Client: The target is 8-oxo-dGTP diphosphatase from the Terrabacteria group: MKAINVVGAVIQNEQGEILCALRSSTMSMPNLWEFPGGKIKEGEAPEEALVREIQEELGCRLQVGELVANIVHEYPTIKVRLLTYHAKIIEGEPKALEHAELRWVSKDHLTSIEWAPADLPTVARVVE

The starting antibody Fv is: VH: QVQLVQSGAEVKKPGSSVKVSCKASGYTFTDSSINWVRQAPGQGLEYLGIIFVKRDDKNYNEKFKGRVTITADKSTSTAYMELSSLRSEDTAVYYCARHALFPGSSGENFDVWGQGTMVTVSS VL: DVVMTQSPLSLPVTLGQPASISCRSSQSLVDEYNGGLVYWFQQRPGQSPRRLIYQTSNRASGVPDRFSGSGSGTDFTLKISRVEAEDVGVYYCMQNFTANYTFGQGTKLEIK

Folding the sequences together gives this model.
Amino acid sequence: MKAINVVGAVIQNEQGEILCALRSSTMSMPNLWEFPGGKIKEGEAPEEALVREIQEELGCRLQVGELVANIVHEYPTIKVRLLTYHAKIIEGEPKALEHAELRWVSKDHLTSIEWAPADLPTVARVVE
Amino acid sequence: QVQLVQSGAEVKKPGSSVKVSCKASGYTFTDSSINWVRQAPGQGLEYLGIIFVKRDDKNYNEKFKGRVTITADKSTSTAYMELSSLRSEDTAVYYCARHALFPGSSGENFDVWGQGTMVTVSS
Amino acid sequence: DVVMTQSPLSLPVTLGQPASISCRSSQSLVDEYNGGLVYWFQQRPGQSPRRLIYQTSNRASGVPDRFSGSGSGTDFTLKISRVEAEDVGVYYCMQNFTANYTFGQGTKLEIK
């Protein structure tokens, strides 16, 4: 069974808003919001992967905090693990380098936008 | 009230082009995406493509390779779909439909549809 | 492209009776934590399509609770618990898992 490990960032600003990324028109599941992130490379710690992915996708430096959720999906031939972390931007301003749009969203409105299904457990934890 | 109002019916010859407009009102046009879907007479729905208005992010159904162009004019809150090199099988009703991306309780895809524009391609 | 196959294509129903429409995808939709990524639309005669269900099981605003959606993997279902005269029309499923959305062929619901 092949295993894939993925990280995602719950980036919060000083106002308590969460950075949401809109999947672009050419991505799978387009028109859906997600937490930015990506696959963990071989030999890479999850926090390292998250810092790297956020630099690539948003062009900023991330400080990674505590784990939000550890979600495992098992399929017949593959196991997918999503690790989401609290995070803050410590340098730069986020730019939509790969996404259709970035938006700071208050926690009150997180459940009023359409999320990629994989991120729904993390959204539930964030709005608790 | 949120509305999408489309341009009127058109009759075209094979080999020509058509440009259908979709004027949005009652919401912030730049906080939406516009999808285009068509329906041939007596047949089902077929997806053509999408534009995310704010940053002009767009993608097309590969079936229409090179023939479809989707654009948006923010100053008039209007999306356009142009289909070139028309064939008789392009005869259909063409719909626009929006996704209100933010804000609002209705941020789900395809929540508001235009009334449709009949395009007839005949010699 | 993901092919969505609806069954049945023609559905005559007696008023007040339940109706069920199946939609099957040609590949499993990978991220199915909350029931997958299938939408259902209703198109009444002479009208534009209307969204009924989003993300497999969520009713759109203003849709009566006699409509429900379910499914996962490759198999998805729209149910109407008690068919009313206003339910006449064509029903379409759609997947939004891939960038190129695809629709089922449609199911024509009629009162017999």

Consultant: All the structures and binding outcomes we discuss are computed, and none is measured.

Client: The first round is light-chain E32P and T98S, numbering each chain sequentially. Glu32 has no stable target contact, and Thr98 only grazes the target's Ser28, Met29 and Pro30. Is this variant expected to bind worse?

Consultant: Yes, far worse, so the starting design stays as the reference. No reliable binding pose emerges. Proline may restrict the CDR-L1 backbone unfavorably, but the old contacts don't explain the drop.

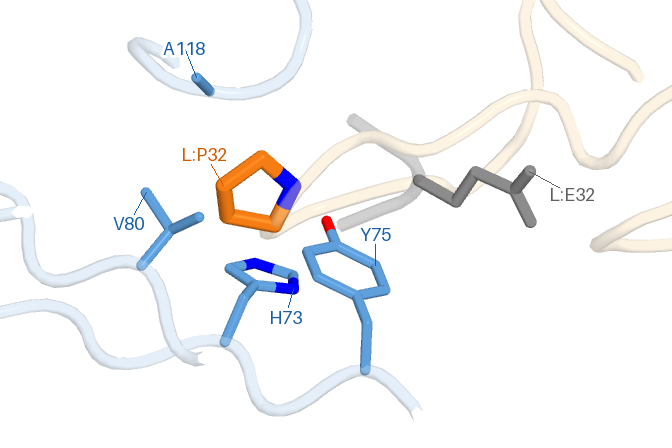
Light-chain E32P laid onto the earlier pose near target His73, Tyr75 and Val80, with the old side chain gray, the new one orange and target residues blue. Each close-up shows one of several predicted models, with close polar atoms joined by dashes; the description keeps to bonds found in a majority of the models.

Client: Next come heavy-chain S33N and light-chain T98Y. Ser33 hydrogen-bonds to target Asn31, and Thr98 brushes the loop around target Met29. I only have budget for variants predicted to improve binding. Does this qualify?

Consultant: It doesn't; predicted binding falls sharply, and the antibody cannot be placed with confidence. Both side chains grow, so crowding against this stretch of the target is plausible.

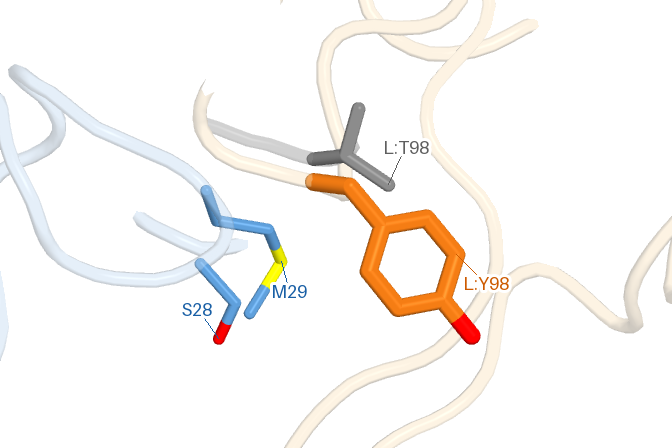
Light-chain T98Y beside target Ser28 and Met29.

Client: Light-chain Phe97 rests against target Met29 and shares a backbone hydrogen bond with it, while neighboring Thr98 hardly touches. In which direction do light-chain F97S and T98V push binding?

Consultant: Steeply downward in the prediction, with no trustworthy pose. Serine could still make the backbone bond, but it lacks the ring that covered the methionine. That may matter, although all three variants so far also replace Thr98.

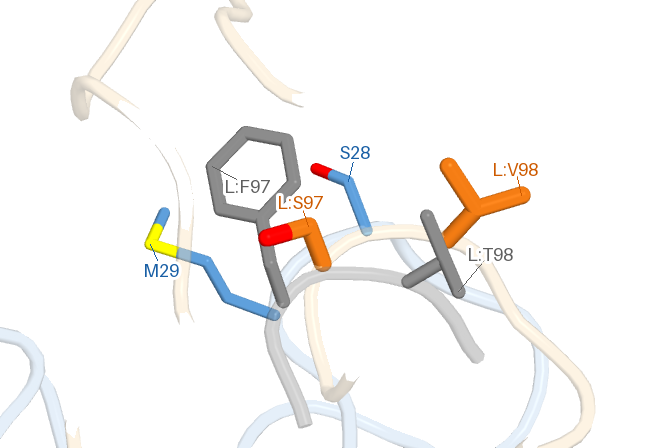
Light-chain F97S and T98V with target Ser28 and Met29.

Client: Heavy-chain Phe52 lies against target Ser24, Ser25, Asn31 and Ala100. Heavy-chain Asn59 contacts target Ser25 and Thr26, hydrogen-bonding to the Ser25 backbone. In what direction, if any, would F52T with N59H move binding?

Consultant: Downward, as modelled. Thr52 hydrogen-bonds to target Asn31, but heavy-chain Ser33 and His99 lose their bonds to that residue. His59 touches target Ser25 without the backbone bond. The new polar contact probably fails to repay the disrupted network.

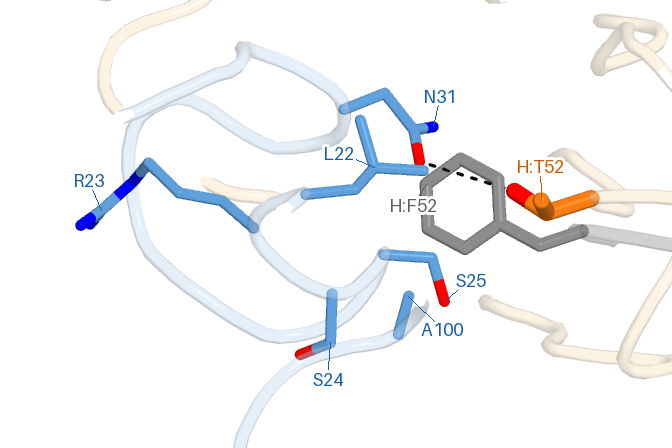
Heavy-chain F52T among target Ser24, Ser25, Asn31 and Ala100.

Client: Now take heavy-chain D57N and light-chain D31W. Asp57 hydrogen-bonds to both the backbone and side chain of target Ser25, while Asp31 just reaches target Met29. Is this one going to bind worse?

Consultant: Yes, it is predicted to be much worse, and its placement is uncertain. Asparagine turns a hydrogen-bond acceptor into a donor, which could spoil the hold on Ser25, and tryptophan adds considerable bulk. Either could be responsible.

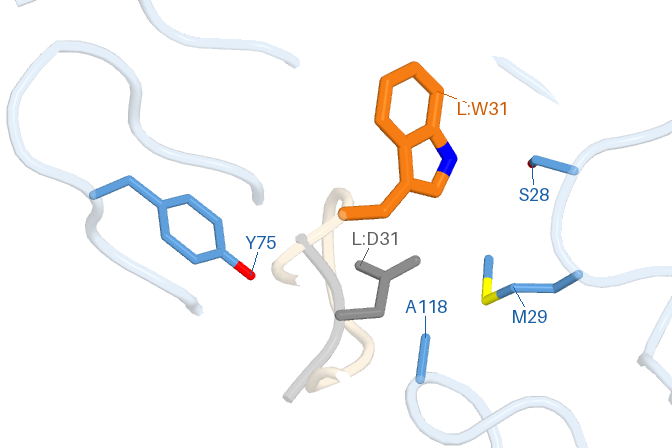
Light-chain D31W laid onto the earlier pose, with target Ser28, Met29, Tyr75 and Ala118.

Client: This round is heavy-chain F52I alone, replacing the ring that meets target Ser24, Ser25, Asn31 and Ala100. Does it earn a place in my budget?

Consultant: It does; predicted binding goes up, and F52I joins the reference. Ile52 sits against target Ser25 and Asn31. It reaches less of the target than phenylalanine did, so I infer that a compact hydrophobic side chain fits better here, perhaps letting its neighbors settle.

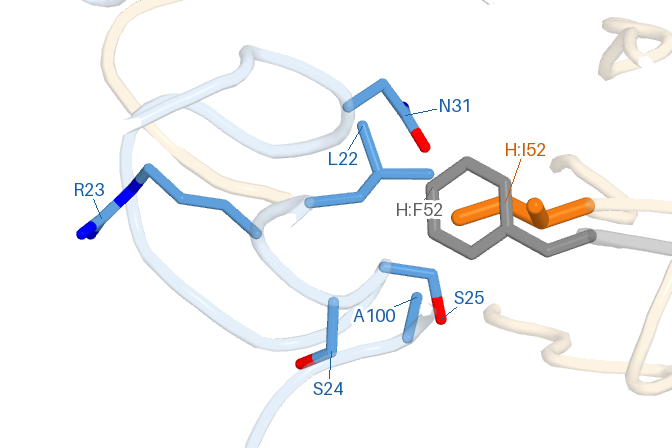
Heavy-chain F52I with target Ser24, Ser25, Asn31 and Ala100.

Client: In that reference, heavy-chain Arg55 hydrogen-bonds to the backbone of target His99 and Ala100, and heavy-chain Ser105 skims target Ser112. Which way do R55I and S105D push binding?

Consultant: Far downward, by prediction, leaving no dependable pose to inspect. Isoleucine's side chain cannot donate arginine's hydrogen bonds, and aspartate puts a charge at the edge of the interface. Both are possible costs.

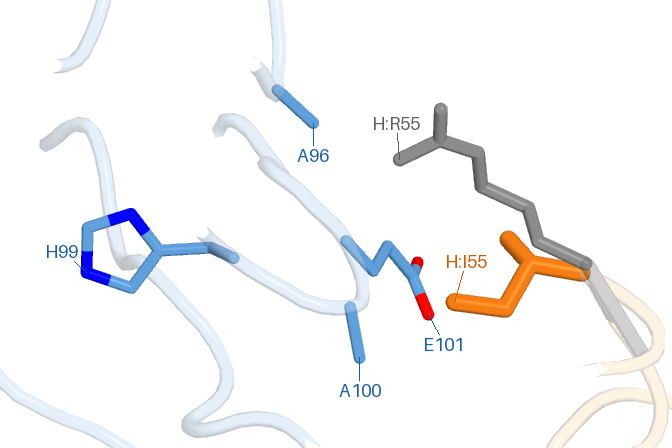
Heavy-chain R55I laid onto the earlier pose near target Ala96, His99, Ala100 and Glu101.

Client: Light-chain Tyr33 currently leans on target Val6 and Lys39, and light-chain Gly35 makes only glancing contact with target Tyr75 and Pro117. Where, if anywhere, would Y33L with G35P move binding?

Consultant: Upward in the prediction, and both are carried into the reference. Leu33 contacts target Ala118, and its backbone hydrogen-bonds to target Tyr75. Pro35 nestles against target Tyr75 and Pro117. Proline supplies nonpolar surface that glycine lacks and may stiffen the loop usefully, but the gain belongs to the pair.

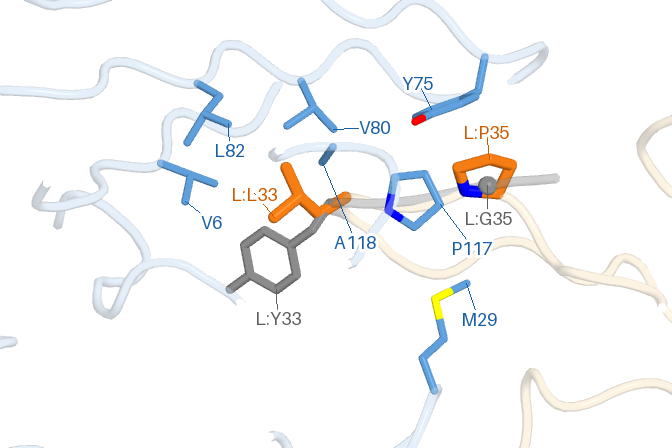
Light-chain Y33L and G35P among target Val6, Tyr75, Pro117 and Ala118.

Client: Next are heavy-chain K58I and light-chain L33Y. Lys58 bonds through its backbone to target Ser25, and Leu33 has those Tyr75 and Ala118 contacts. Should I expect worse binding?

Consultant: Yes, computed binding is far worse. Ile58 keeps its backbone bond, whereas Tyr33 trades leucine's contacts for target Val6 and Val80, and light-chain Glu32 comes off target Ile4. The larger ring may displace the loop, though a cost from K58I cannot be excluded.

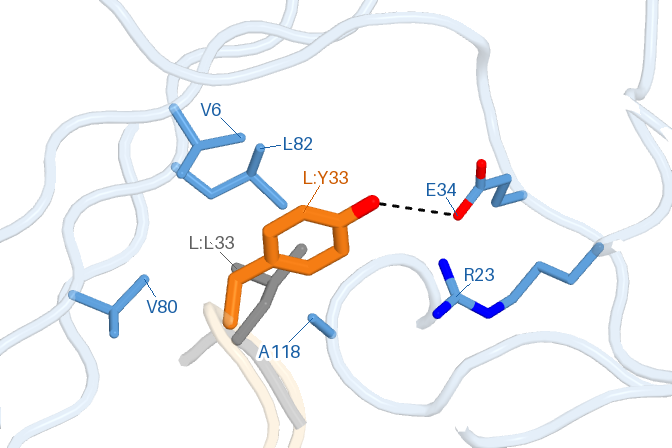
Light-chain L33Y near target Val6, Val80, Leu82 and Ala118.

Client: Heavy-chain G104K and S106P change two CDR-H3 residues with no persistent target contact. Does the pair qualify for my budget?

Consultant: It qualifies; predicted binding rises, and this becomes the reference. Neither new residue holds the target either. Elsewhere, heavy-chain Ile52 gains contact with target Ala100 and light-chain Glu32 with target Lys39, while light-chain Leu33 loses its backbone bond to target Tyr75. Direct contacts don't explain the gain; altered loop shape is one possibility.

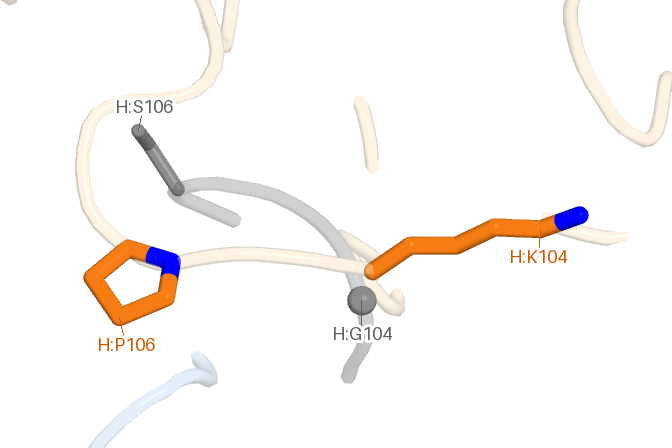
Heavy-chain G104K and S106P, with no target residue close enough to draw.

Client: Heavy-chain Leu101 touches target Leu22 and Asn31, and its backbone bonds to target Trp33. Light-chain Gly36 grazes target Met29. In which direction do L101I and G36K push binding?

Consultant: Nowhere; predicted binding stays about level, so neither is kept. Ile101 retains the Leu22 contact and backbone bond and now leans on Trp33 instead of Asn31, while Lys36 still only grazes Met29. One aliphatic side chain seems to stand in for the other.

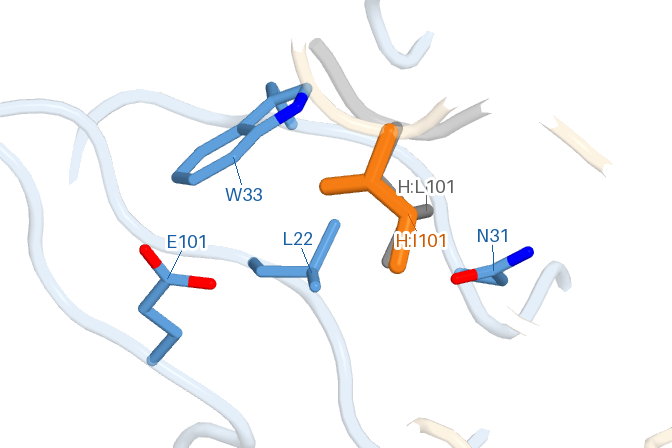
Heavy-chain L101I with target Leu22, Asn31 and Trp33.

Client: Heavy-chain Asp57 now meets target Ser24 and Ala100 as well as bonding to Ser25. Light-chain Tyr39 hydrogen-bonds to target Glu114. How, if at all, would D57K with Y39T move binding?

Consultant: Strongly downward, as computed. Lys57 scarcely reaches Ala100, and Thr39 has no lasting contact. Heavy-chain Ile52 also loses its packing, and heavy-chain Ser33 its bond to target Asn31. Lysine cannot accept hydrogen bonds as aspartate does, and threonine is probably too short for Glu114, so two anchors appear to go together.

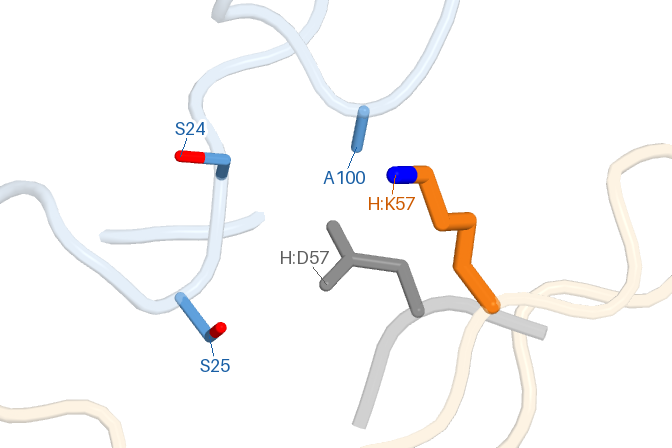
Heavy-chain D57K beside target Ser24, Ser25 and Ala100.

Client: Heavy-chain Ile52 sits against target Ser25 and Ala100. Light-chain Tyr101 covers target Pro30 and hydrogen-bonds to target Asn31. Will I52D with Y101T bind worse?

Consultant: Yes, far worse in the prediction. Asp52 only brushes Ser25, Thr101 makes no stable contact, and heavy-chain Asp57 loses its bond to the Ser25 backbone. A new salt bridge from heavy-chain Arg55 to target Glu101 doesn't compensate. Putting charge at a packing position and removing the tyrosine ring are both likely costs.

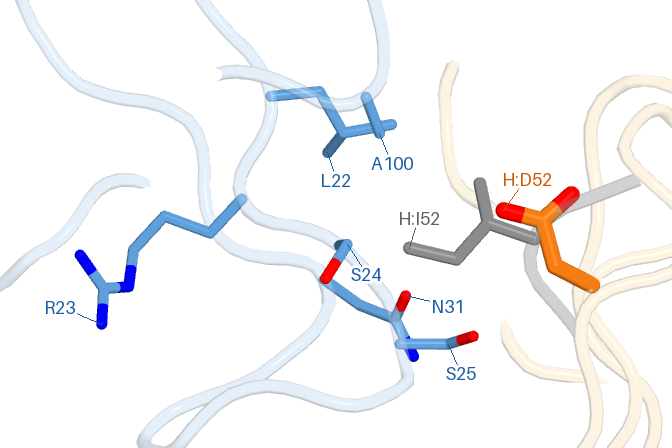
Heavy-chain I52D among target Ser24, Ser25, Asn31 and Ala100.

Client: Light-chain Glu32 now lies against target Ile4 and Lys39, forming a salt bridge with the lysine. Does E32S alone make my budget?

Consultant: It doesn't; predicted binding is essentially flat, and the reference stands. Ser32 gives up those contacts and merely skims target Tyr75 and Val80. The salt bridge apparently adds little, as often happens when water competes for both charges.

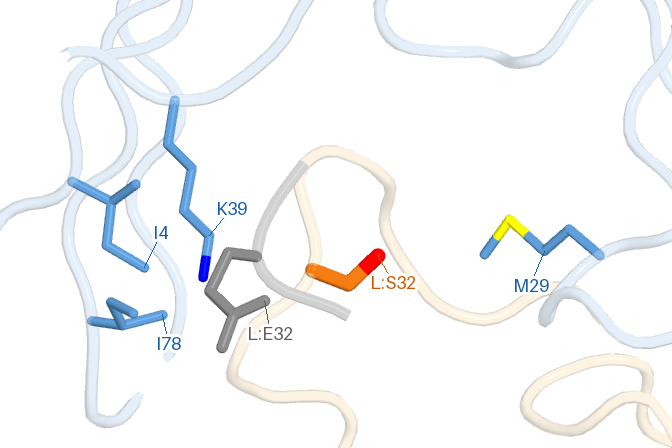
Light-chain E32S with target Ile4 and Lys39.

Client: Heavy-chain Arg55 still bonds to the backbone of target His99 and Ala100, and light-chain Leu37 rests on target Pro117. Which way do R55K and L37I push binding?

Consultant: Neither way appreciably, by prediction, so they aren't adopted. Lys55 only grazes target Ala96 and Ala100, while Ile37 contacts target Met29 and Pro117, and light-chain Leu33 regains its bond to target Tyr75. Either arginine's bonds are dispensable or these gains offset their loss.

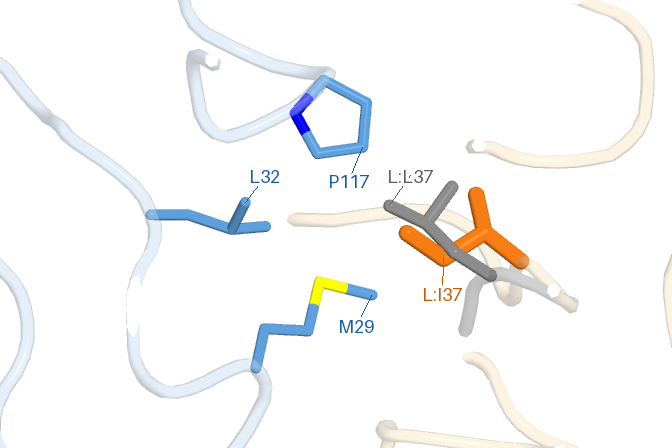
Light-chain L37I near target Met29, Leu32 and Pro117.

Client: Consider light-chain E32I and N34W. Glu32 has its Ile4 and Lys39 contacts, while Asn34 touches target Met29 and Pro117 and bonds to the backbone of target Ala118. In what direction, if any, would binding move?

Consultant: No direction; modelled binding stays roughly put, and so does the reference. Ile32 keeps the packing without the salt bridge. Trp34 contacts target Pro117 and Ala118, and its backbone bonds to target Tyr75. However, light-chain Leu33 leaves target Leu82, and heavy-chain packing on target Asn31 thins, so gains and losses may cancel.

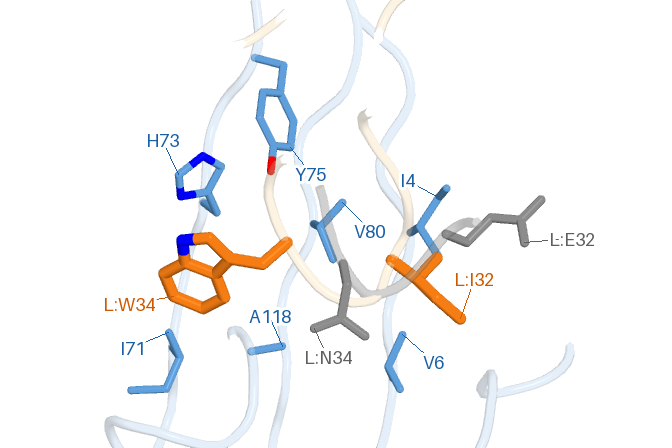
Light-chain N34W and E32I among target Ile4, Val6, Tyr75 and Ala118.

Client: Which design comes out best overall?

Consultant: The one with heavy-chain F52I, G104K and S106P plus light-chain Y33L and G35P. It is predicted to bind far better than the start, with a confidently modelled interface: VH: QVQLVQSGAEVKKPGSSVKVSCKASGYTFTDSSINWVRQAPGQGLEYLGIIIVKRDDKNYNEKFKGRVTITADKSTSTAYMELSSLRSEDTAVYYCARHALFPKSPGENFDVWGQGTMVTVSS VL: DVVMTQSPLSLPVTLGQPASISCRSSQSLVDELNPGLVYWFQQRPGQSPRRLIYQTSNRASGVPDRFSGSGSGTDFTLKISRVEAEDVGVYYCMQNFTANYTFGQGTKLEIK

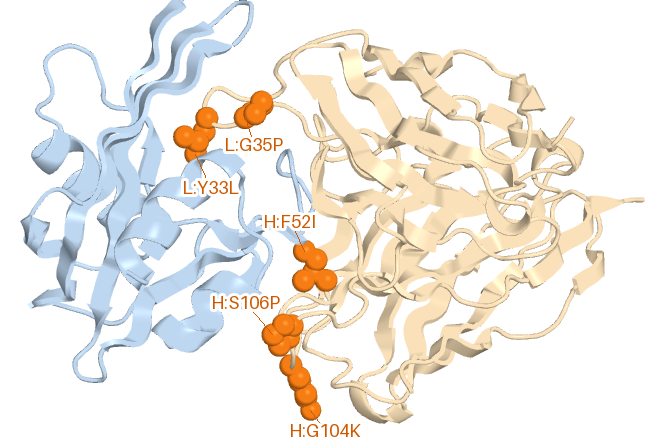
The whole final complex, with the target pale blue, the binder pale orange and side chains that differ from the start as orange spheres.

Client: What does this target want from a binder?

Consultant: Around target Ser25 and Asn31, the predictions favor a compact hydrophobe at heavy-chain 52, the only gain traced to a single substitution, surrounded by hydrogen-bonding partners: heavy-chain Ser33, Asp57 and Asn59, and light-chain Tyr101. Around target Tyr75, Pro117 and Ala118, they favor nonpolar light-chain Leu33 and Pro35 together. Heavy-chain Lys104 and Pro106 seem to help indirectly, also as a pair.

The best model also keeps hydrophobic heavy-chain Leu101 against target Leu22 and Phe102 against target Val105 and Ile113, with light-chain Tyr39 and Gln55 hydrogen-bonding to target Glu114. Light-chain 32 needs no charge.

The predictions disfavor polar replacements at heavy-chain 52, losing heavy-chain Asp57, restoring light-chain Tyr33 alongside Pro35, and shrinking the aromatics at light-chain 39, 97 and 101. Every variant replacing light-chain Thr98 also fares badly. Each of those warnings comes from paired substitutions, so the blame on any one residue remains an inference.